# Editing a nanobody against an Hsp90 ATPase activator-like protein

The target was the Activator of Hsp90 ATPase homolog 1-like protein from Paraburkholderia.

Target sequence: MEMTYASCTVGVTAGVADGNLVASVRIYWPSNEDAAMQTYEFEVPGNFLDEKEAIVFGTEWAKEWIDEHCV

Starting nanobody, numbered sequentially along the chain: EVQLVESGGGLVQAGGSLRLSCAASGFTFSKDELGWYRQAPGKQRVVVASISSRGKALYPDSVKGRFTISRDNAKNTVYLQMNSLKPEDTAVYYCAKWDTYNLSDQHWGQGTQVTVSS

Here is the predicted structure of the unmutated complex.
Amino acid sequence: MEMTYASCTVGVTAGVADGNLVASVRIYWPSNEDAAMQTYEFEVPGNFLDEKEAIVFGTEWAKEWIDEHCV
Amino acid sequence: EVQLVESGGGLVQAGGSLRLSCAASGFTFSKDELGWYRQAPGKQRVVVASISSRGKALYPDSVKGRFTISRDNAKNTVYLQMNSLKPEDTAVYYCAKWDTYNLSDQHWGQGTQVTVSS
């Protein structure tokens, strides 16, 4: 899943790590080509019961991270 | 040294409530994300609540409306209020913290047992 939030591009994928379902978050800006791209990649802390839950939780987690750290 | 110490677990009847506490030391509490996680026997450790440094709480659907995470930065403590408990909530509950710039810098408590009987 990929979207734009607060001028950042956010990608959230559900994956398996060591047999456990995880949410992987990728945040990058600028959302245009203008400057050197800054990318943050996270595995959201904790595991999830299913893919839909991982994506929904991971997406809301990413929005909060951006609100805390991006202007 | 970072330390997280959970308390407040125990045996409770279905439909009951418990409040878990996690006392934190050895880091700048107000700048970290904190969370509660649980692991039932034979299952993976899953998220049940997270709370950002700004106080934004997130919950998976399985506990939304029943569980409430909160933080008291003056006391370096994070709480989990658990209401309307069900037998399937039986698990060891863990408190954890993360550095939001470096999620590999994570610390976990030793856990507290919650048992919900029908």

Nothing was measured at the bench: the structures and all effects on binding were computed predictions.

## Variant 1: Y101W

Tyr101, in the binder's CDR3, lay against Trp65 and His69 on the target's helix. With tryptophan in its place, the variant scored above the starting design, and the edit was kept. Trp101 retained both contacts, reached target Tyr40 on a strand and hydrogen-bonded to His69. The larger ring probably spanned helix and strand better.

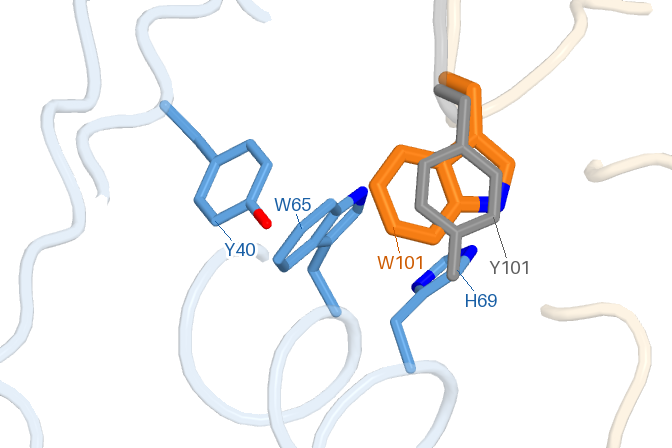
Y101W beside target Tyr40, Trp65 and His69, with the old side chain gray, the new one orange and target residues blue. Throughout, dashed lines are the polar contacts of just the one model drawn; the discussion ignores those that don't recur across predictions.

## Variant 2: E33S and L103P

Glu33 in CDR1 hydrogen-bonded to target Trp61 but sat near the like-charged Glu68, while Leu103 in CDR3 rested on target Phe42, Pro45 and Trp61. Changing them to serine and proline scored above the best design so far, and both edits were carried forward.

Ser33 only grazed Glu68, and Pro103 kept the leucine's partners. In the framework, Gln44 gained a hydrogen bond to the backbone of target Leu21, and Arg45 lost one to target Asn47. Less charge repulsion or a stiffer CDR3 could have helped, but this variant did not separate the two.

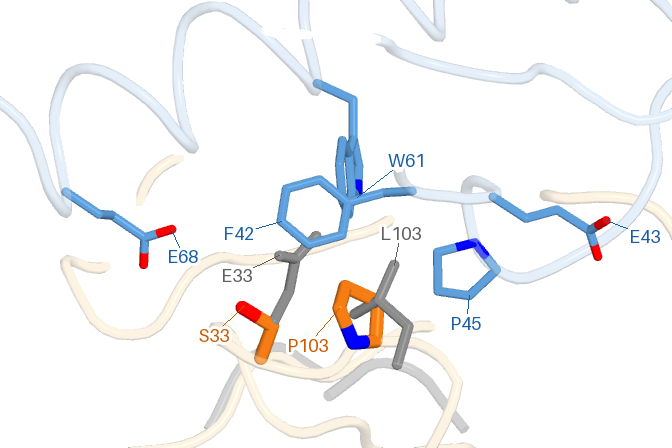
L103P and E33S with target Phe42, Pro45, Trp61 and Glu68.

## Variant 3: S52N

Ser52 in CDR2, which sat against target Glu64 and hydrogen-bonded to it, became asparagine. The variant scored far below the best design so far. Asn52 kept the bond but lost the packing, and binder Arg54 no longer lay against target Asp67. The longer side chain may have disturbed a close fit between loop and helix.

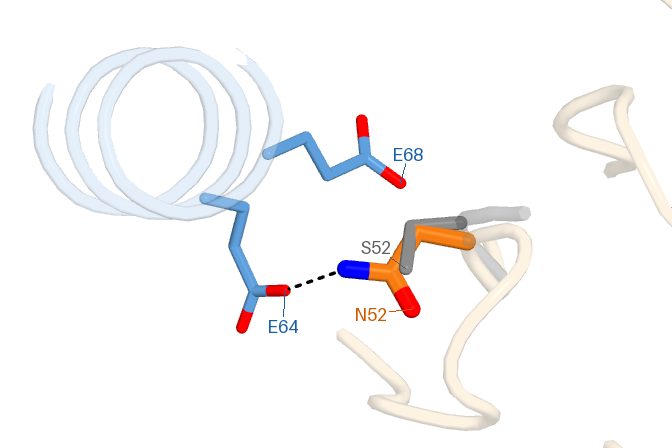
S52N with target Glu64 and Glu68.

## Variant 4: R54K

Arg54 in CDR2 formed salt bridges with target Glu64 and Asp67 and lay along Asp67 and Glu68. Lysine here scored below the best design so far. It touched Glu68 and hydrogen-bonded to the Asp67 backbone, but made neither salt bridge. Positive charge alone seemed insufficient, probably because arginine's broad guanidinium group is better shaped to engage two carboxylates.

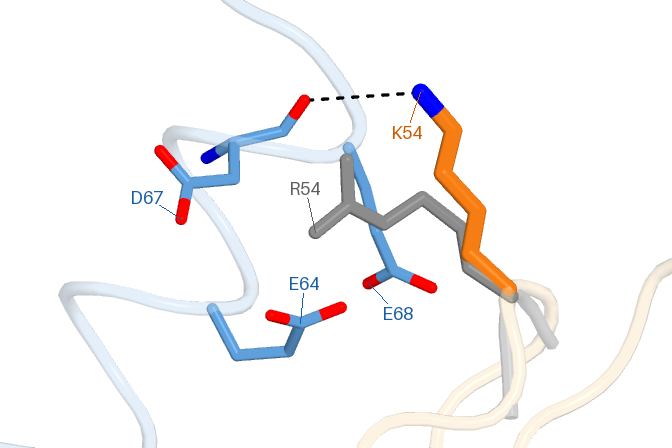
R54K with target Glu64, Asp67 and Glu68.

## Variant 5: L58Y

Tyrosine replaced Leu58, a CDR2 residue nestled among target Phe57, Glu60 and Trp61. The result scored far below the best design so far. The variant could not be placed reliably on the target, so there were no new contacts to interpret. A long, rigid ring may not have fitted where leucine did.

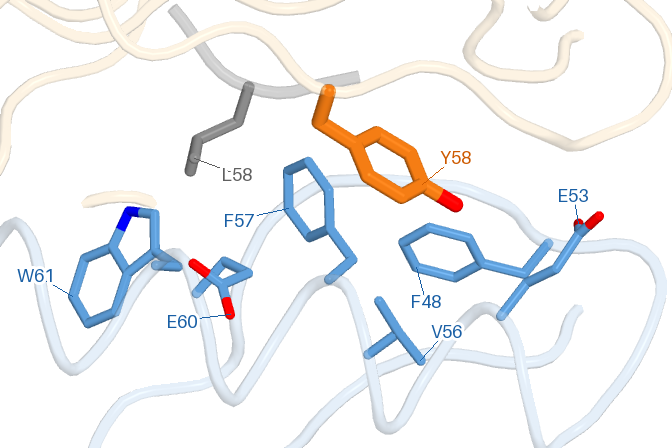
L58Y with target residues including Phe57, Glu60 and Trp61.

## Variant 6: R54I and P103L

Isoleucine replaced binder Arg54, the partner of target Glu64 and Asp67, while binder Pro103, on target Phe42, Pro45 and Trp61, reverted to leucine. Together they scored far below the best design so far. Ile54 merely brushed Glu64 and Glu68, and Leu103 held only Phe42, although binder Trp98 now reached Trp61. Both the lost salt bridges and the reduced packing could have contributed.

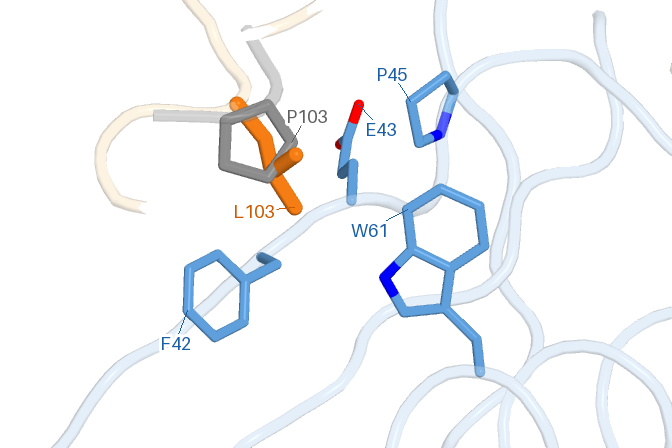
P103L with target Phe42, Pro45 and Trp61.

## Variant 7: S53T

Ser53 in CDR2 hydrogen-bonded to target Glu68 through both backbone and side chain. Threonine scored above the best design so far and was retained alongside Ser33, Trp101 and Pro103. It made the same bonds, so the contacts did not explain the gain. Its branched side chain may have steadied the hydroxyl in a useful orientation.

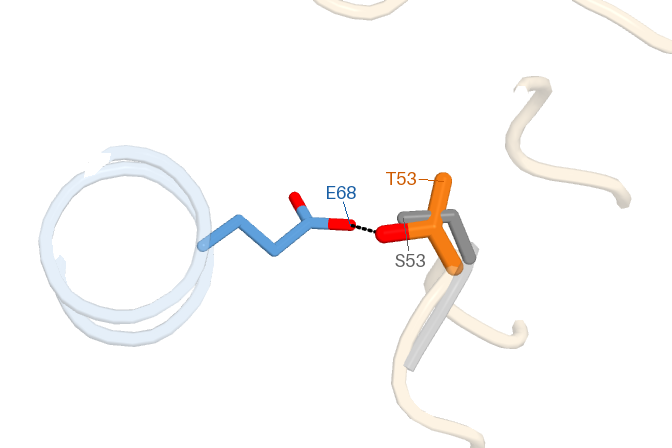
S53T with target Glu68.

## Variant 8: S33E

Binder Ser33, in only glancing contact with target Glu68, went back to glutamate. This reversion scored below the best design so far. Glu33 recovered its hydrogen bond to target Trp61 but again brought negative charge near Glu68, and several framework contacts shifted. Tested on its own, the position favored serine, perhaps because repulsion or crowding outweighed the bond.

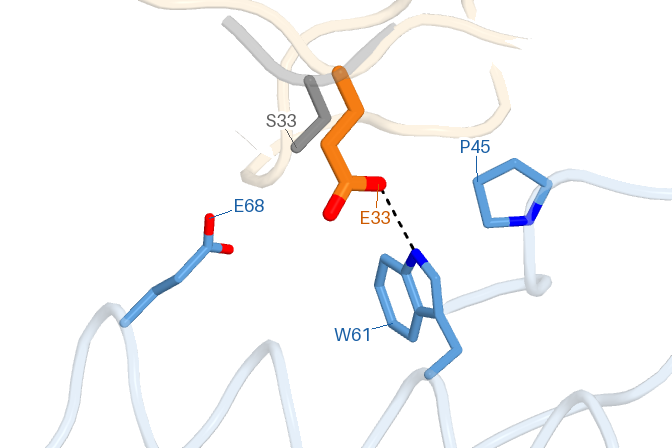
S33E with target Pro45, Trp61 and Glu68.

## Variant 9: S104H

Ser104 in CDR3 had no persistent contact with the target. A histidine there scored level with the best design so far and was not adopted. His104 found no lasting partner either, which suggested that this side chain contributed little to the interface.

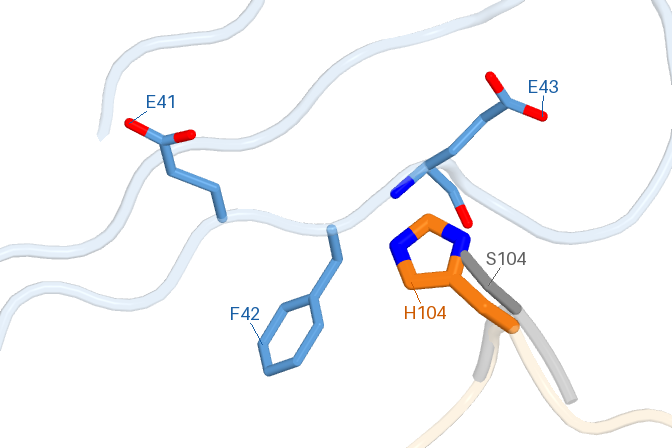
S104H with target Glu41, Phe42 and Glu43.

## Variant 10: T53S and P103L

Two binder residues reverted: Thr53, bonded to target Glu68, and Pro103, seated on target Phe42, Pro45 and Trp61. The pair scored far below the best design so far. Ser53 preserved the bonds, while Leu103 touched Phe42 and Trp61 but missed Pro45. Since the earlier step from serine to threonine had been smaller, losing the proline probably added to the drop.

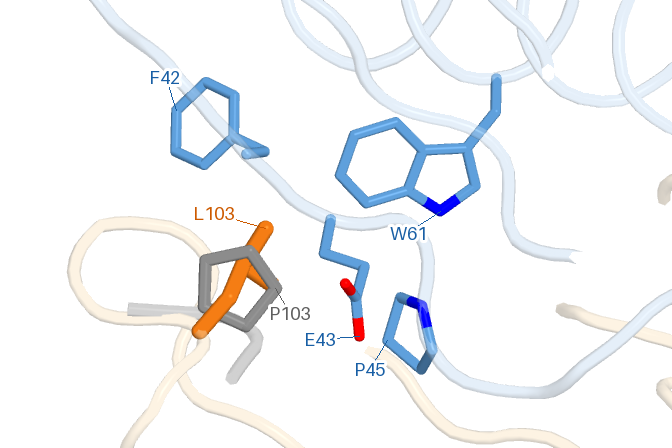
P103L beside target Phe42, Glu43, Pro45 and Trp61.

## Variant 11: S52H and R54Y

Histidine replaced binder Ser52, which hydrogen-bonded to target Glu64 and touched Glu68, and tyrosine replaced binder Arg54, which bridged Glu64 and Asp67. This combination scored far below the best design so far.

His52 leaned on Glu64 and Tyr54 on Glu68, without the former hydrogen bond or salt bridges. Binder Thr53 also lost its backbone bond to Glu68, though binder Lys56 gained a salt bridge to Glu64. Ring packing appeared a poor substitute for the polar network on this acidic surface.

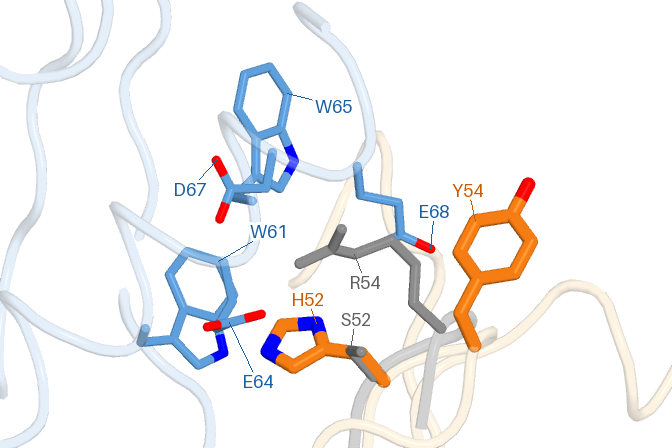
S52H and R54Y with target residues including Glu64, Asp67 and Glu68.

## Variant 12: W101T and P103L

In CDR3, Trp101 covered target Tyr40, Trp65 and His69, and Pro103 covered target Phe42, Pro45 and Trp61. With threonine and leucine in their respective places, the design scored far below the best design so far. Thr101 reached only His69, and Leu103 lacked the Pro45 contact. Reduced hydrophobic coverage was the likely cause, though neither edit's share could be assigned.

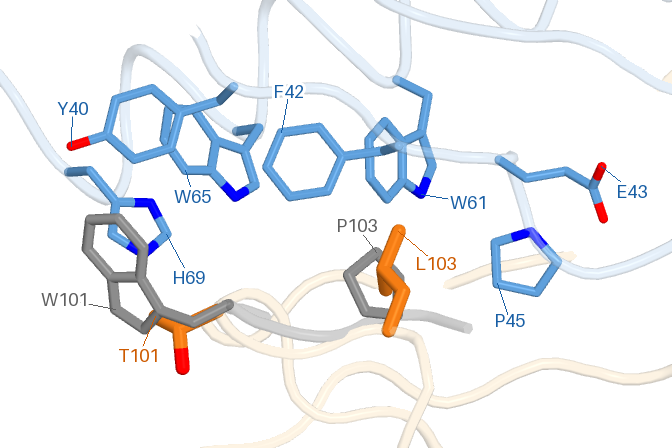
P103L and W101T with target Tyr40, Phe42, Pro45, Trp61, Trp65 and His69.

## Variant 13: T100Q

Thr100 in CDR3 hydrogen-bonded to target Trp65 through its backbone and to target His69 through its side chain. The glutamine variant scored below the best design so far. Gln100 kept the backbone bond but simply rested against His69, and binder Trp101 lost its own bond to that histidine. Threonine's short hydroxyl-bearing side chain probably helped organize both interactions.

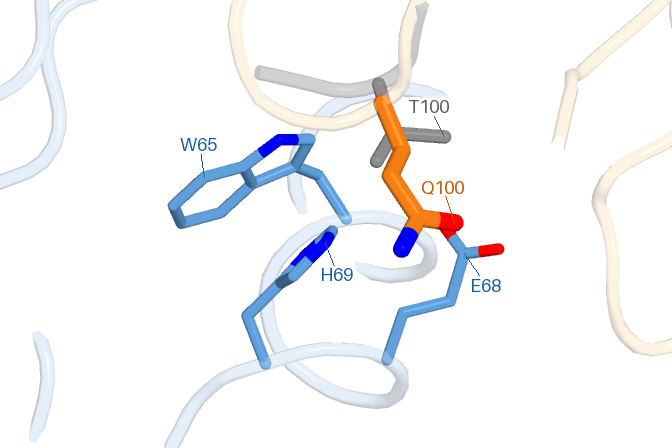
T100Q with target Trp65, Glu68 and His69.

## Variant 14: W101V

Valine replaced binder Trp101, which contacted target Tyr40 and Trp65 and hydrogen-bonded to His69. This single edit scored far below the best design so far. Val101 scarcely reached target Phe42 and His69. Nearby, binder Thr100 traded its side-chain bond to His69 for a backbone one, and binder Pro103 came off target Pro45. The large ring seemed both to fill its own site and to position the loop.

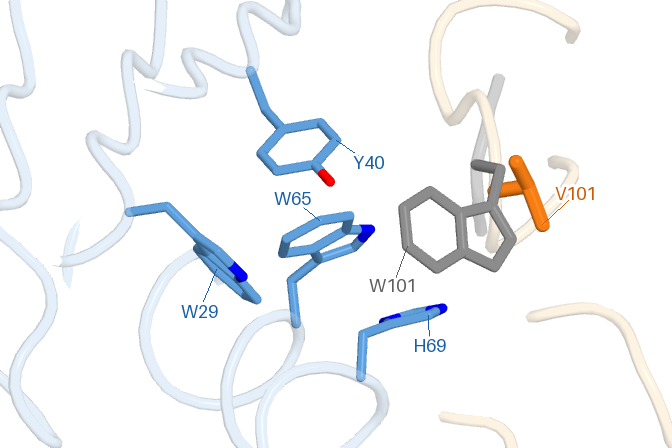
W101V with target Trp29, Tyr40, Trp65 and His69.

## Variant 15: S33K

Binder Ser33, at the fringe of target Glu68, became lysine. The variant scored far below the best design so far. Lys33 lay on target Trp61 and formed a salt bridge with Glu64, and further contacts appeared elsewhere. However, binder Ser52 lost its hydrogen bond to Glu64, as did binder Gln44 to target Leu21. Lysine may have competed with CDR2 for Glu64. With long side chains of either charge faring poorly, small size seemed to matter here.

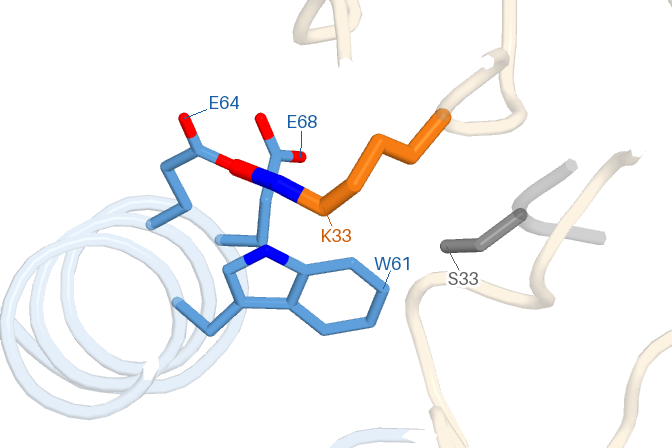
S33K with target Trp61, Glu64 and Glu68.

## Variant 16: S33I and P103E

Isoleucine replaced binder Ser33, which skimmed target Glu68, and glutamate replaced binder Pro103, which sat on target Phe42, Pro45 and Trp61. The double edit scored far below the best design so far and gave no dependable binding geometry. A charge on that hydrophobic patch, or added bulk at binder position 33, could have been responsible.

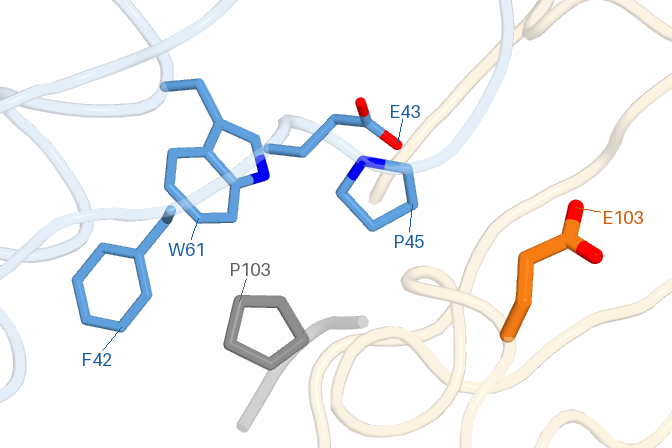
P103E, with the variant laid onto the earlier design's pose, beside target Phe42, Pro45 and Trp61.

## Variant 17: T53S and W101Y

Binder Thr53, bonded to target Glu68, and binder Trp101, spanning target Tyr40, Trp65 and His69, returned to serine and tyrosine. The resulting design scored far below the best design so far. Ser53 kept its bonds, but Tyr101 touched only His69, and binder Pro103 lost target Pro45. The drop was consistent with undoing two edits that had each helped alone.

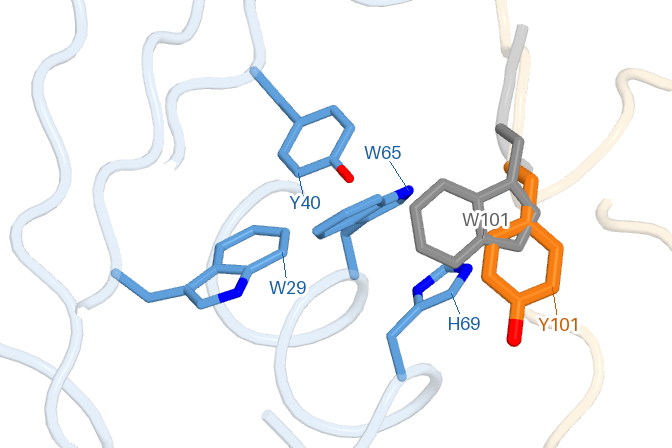
W101Y with target Trp29, Tyr40, Trp65 and His69.

## Variant 18: R54L

Binder Arg54, salt-bridged to target Glu64 and Asp67, was exchanged for leucine. This scored below the best design so far. Leu54 preserved the packing against target Asp67 and Glu68 but could not pair with a carboxylate. As with lysine, the missing salt bridges were the likely cost.

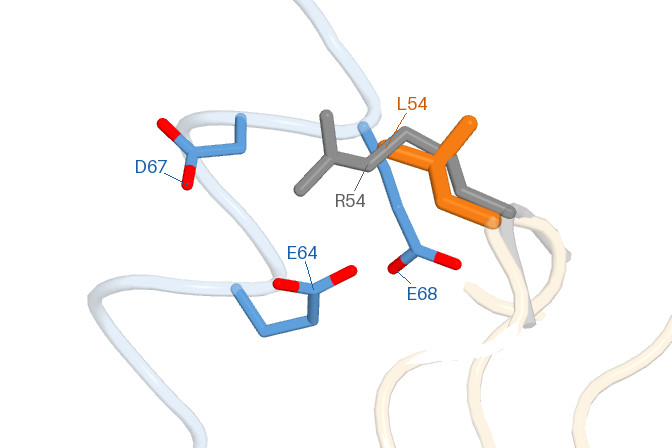
R54L with target Glu64, Asp67 and Glu68.

## The final design

The overall best was variant 7, carrying E33S, S53T, Y101W and L103P. It scored far above the starting design, and its interface was predicted with moderate confidence.

Final sequence: EVQLVESGGGLVQAGGSLRLSCAASGFTFSKDSLGWYRQAPGKQRVVVASISTRGKALYPDSVKGRFTISRDNAKNTVYLQMNSLKPEDTAVYYCAKWDTWNPSDQHWGQGTQVTVSS

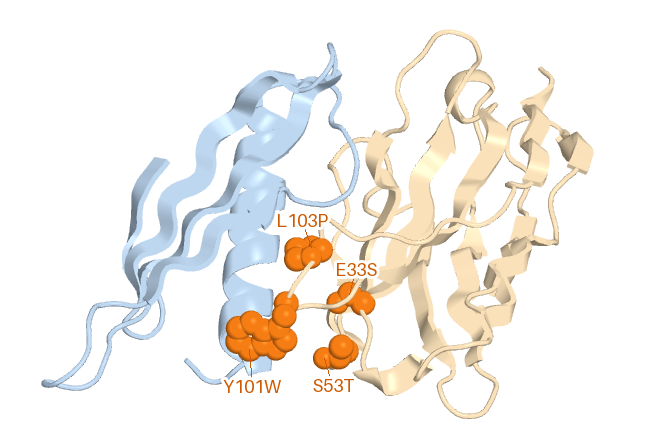
The final complex, with the target pale blue, the binder pale orange and side chains that differ from the start as orange spheres.

## What this target wants from a binder

Against the target's acidic Glu64, Asp67 and Glu68, the predictions favored a closely fitted, polar CDR2: a small serine at 52, threonine at 53 and arginine at 54 to bridge two carboxylates. Leucine at binder position 58 suited target Phe57 and Trp61 far better than tyrosine did.

In CDR3, they favored threonine at 100 to bond with target His69 and tryptophan at 101 to span target Tyr40, Trp65 and His69. Proline at 103 appeared to suit target Phe42, Pro45 and Trp61, although that position was never edited alone. Framework Tyr37, Gln44 to Val47 and Pro60 also carried the modelled interface, including backbone bonds to target Asn47, but their preferences went untested.

The predictions argued against long charged side chains at binder position 33, extra bulk at 52, smaller residues at 101 and giving up the arginine at 54. New contacts, even salt bridges, did not improve predicted binding when they came at the expense of the CDR2 hydrogen bonds.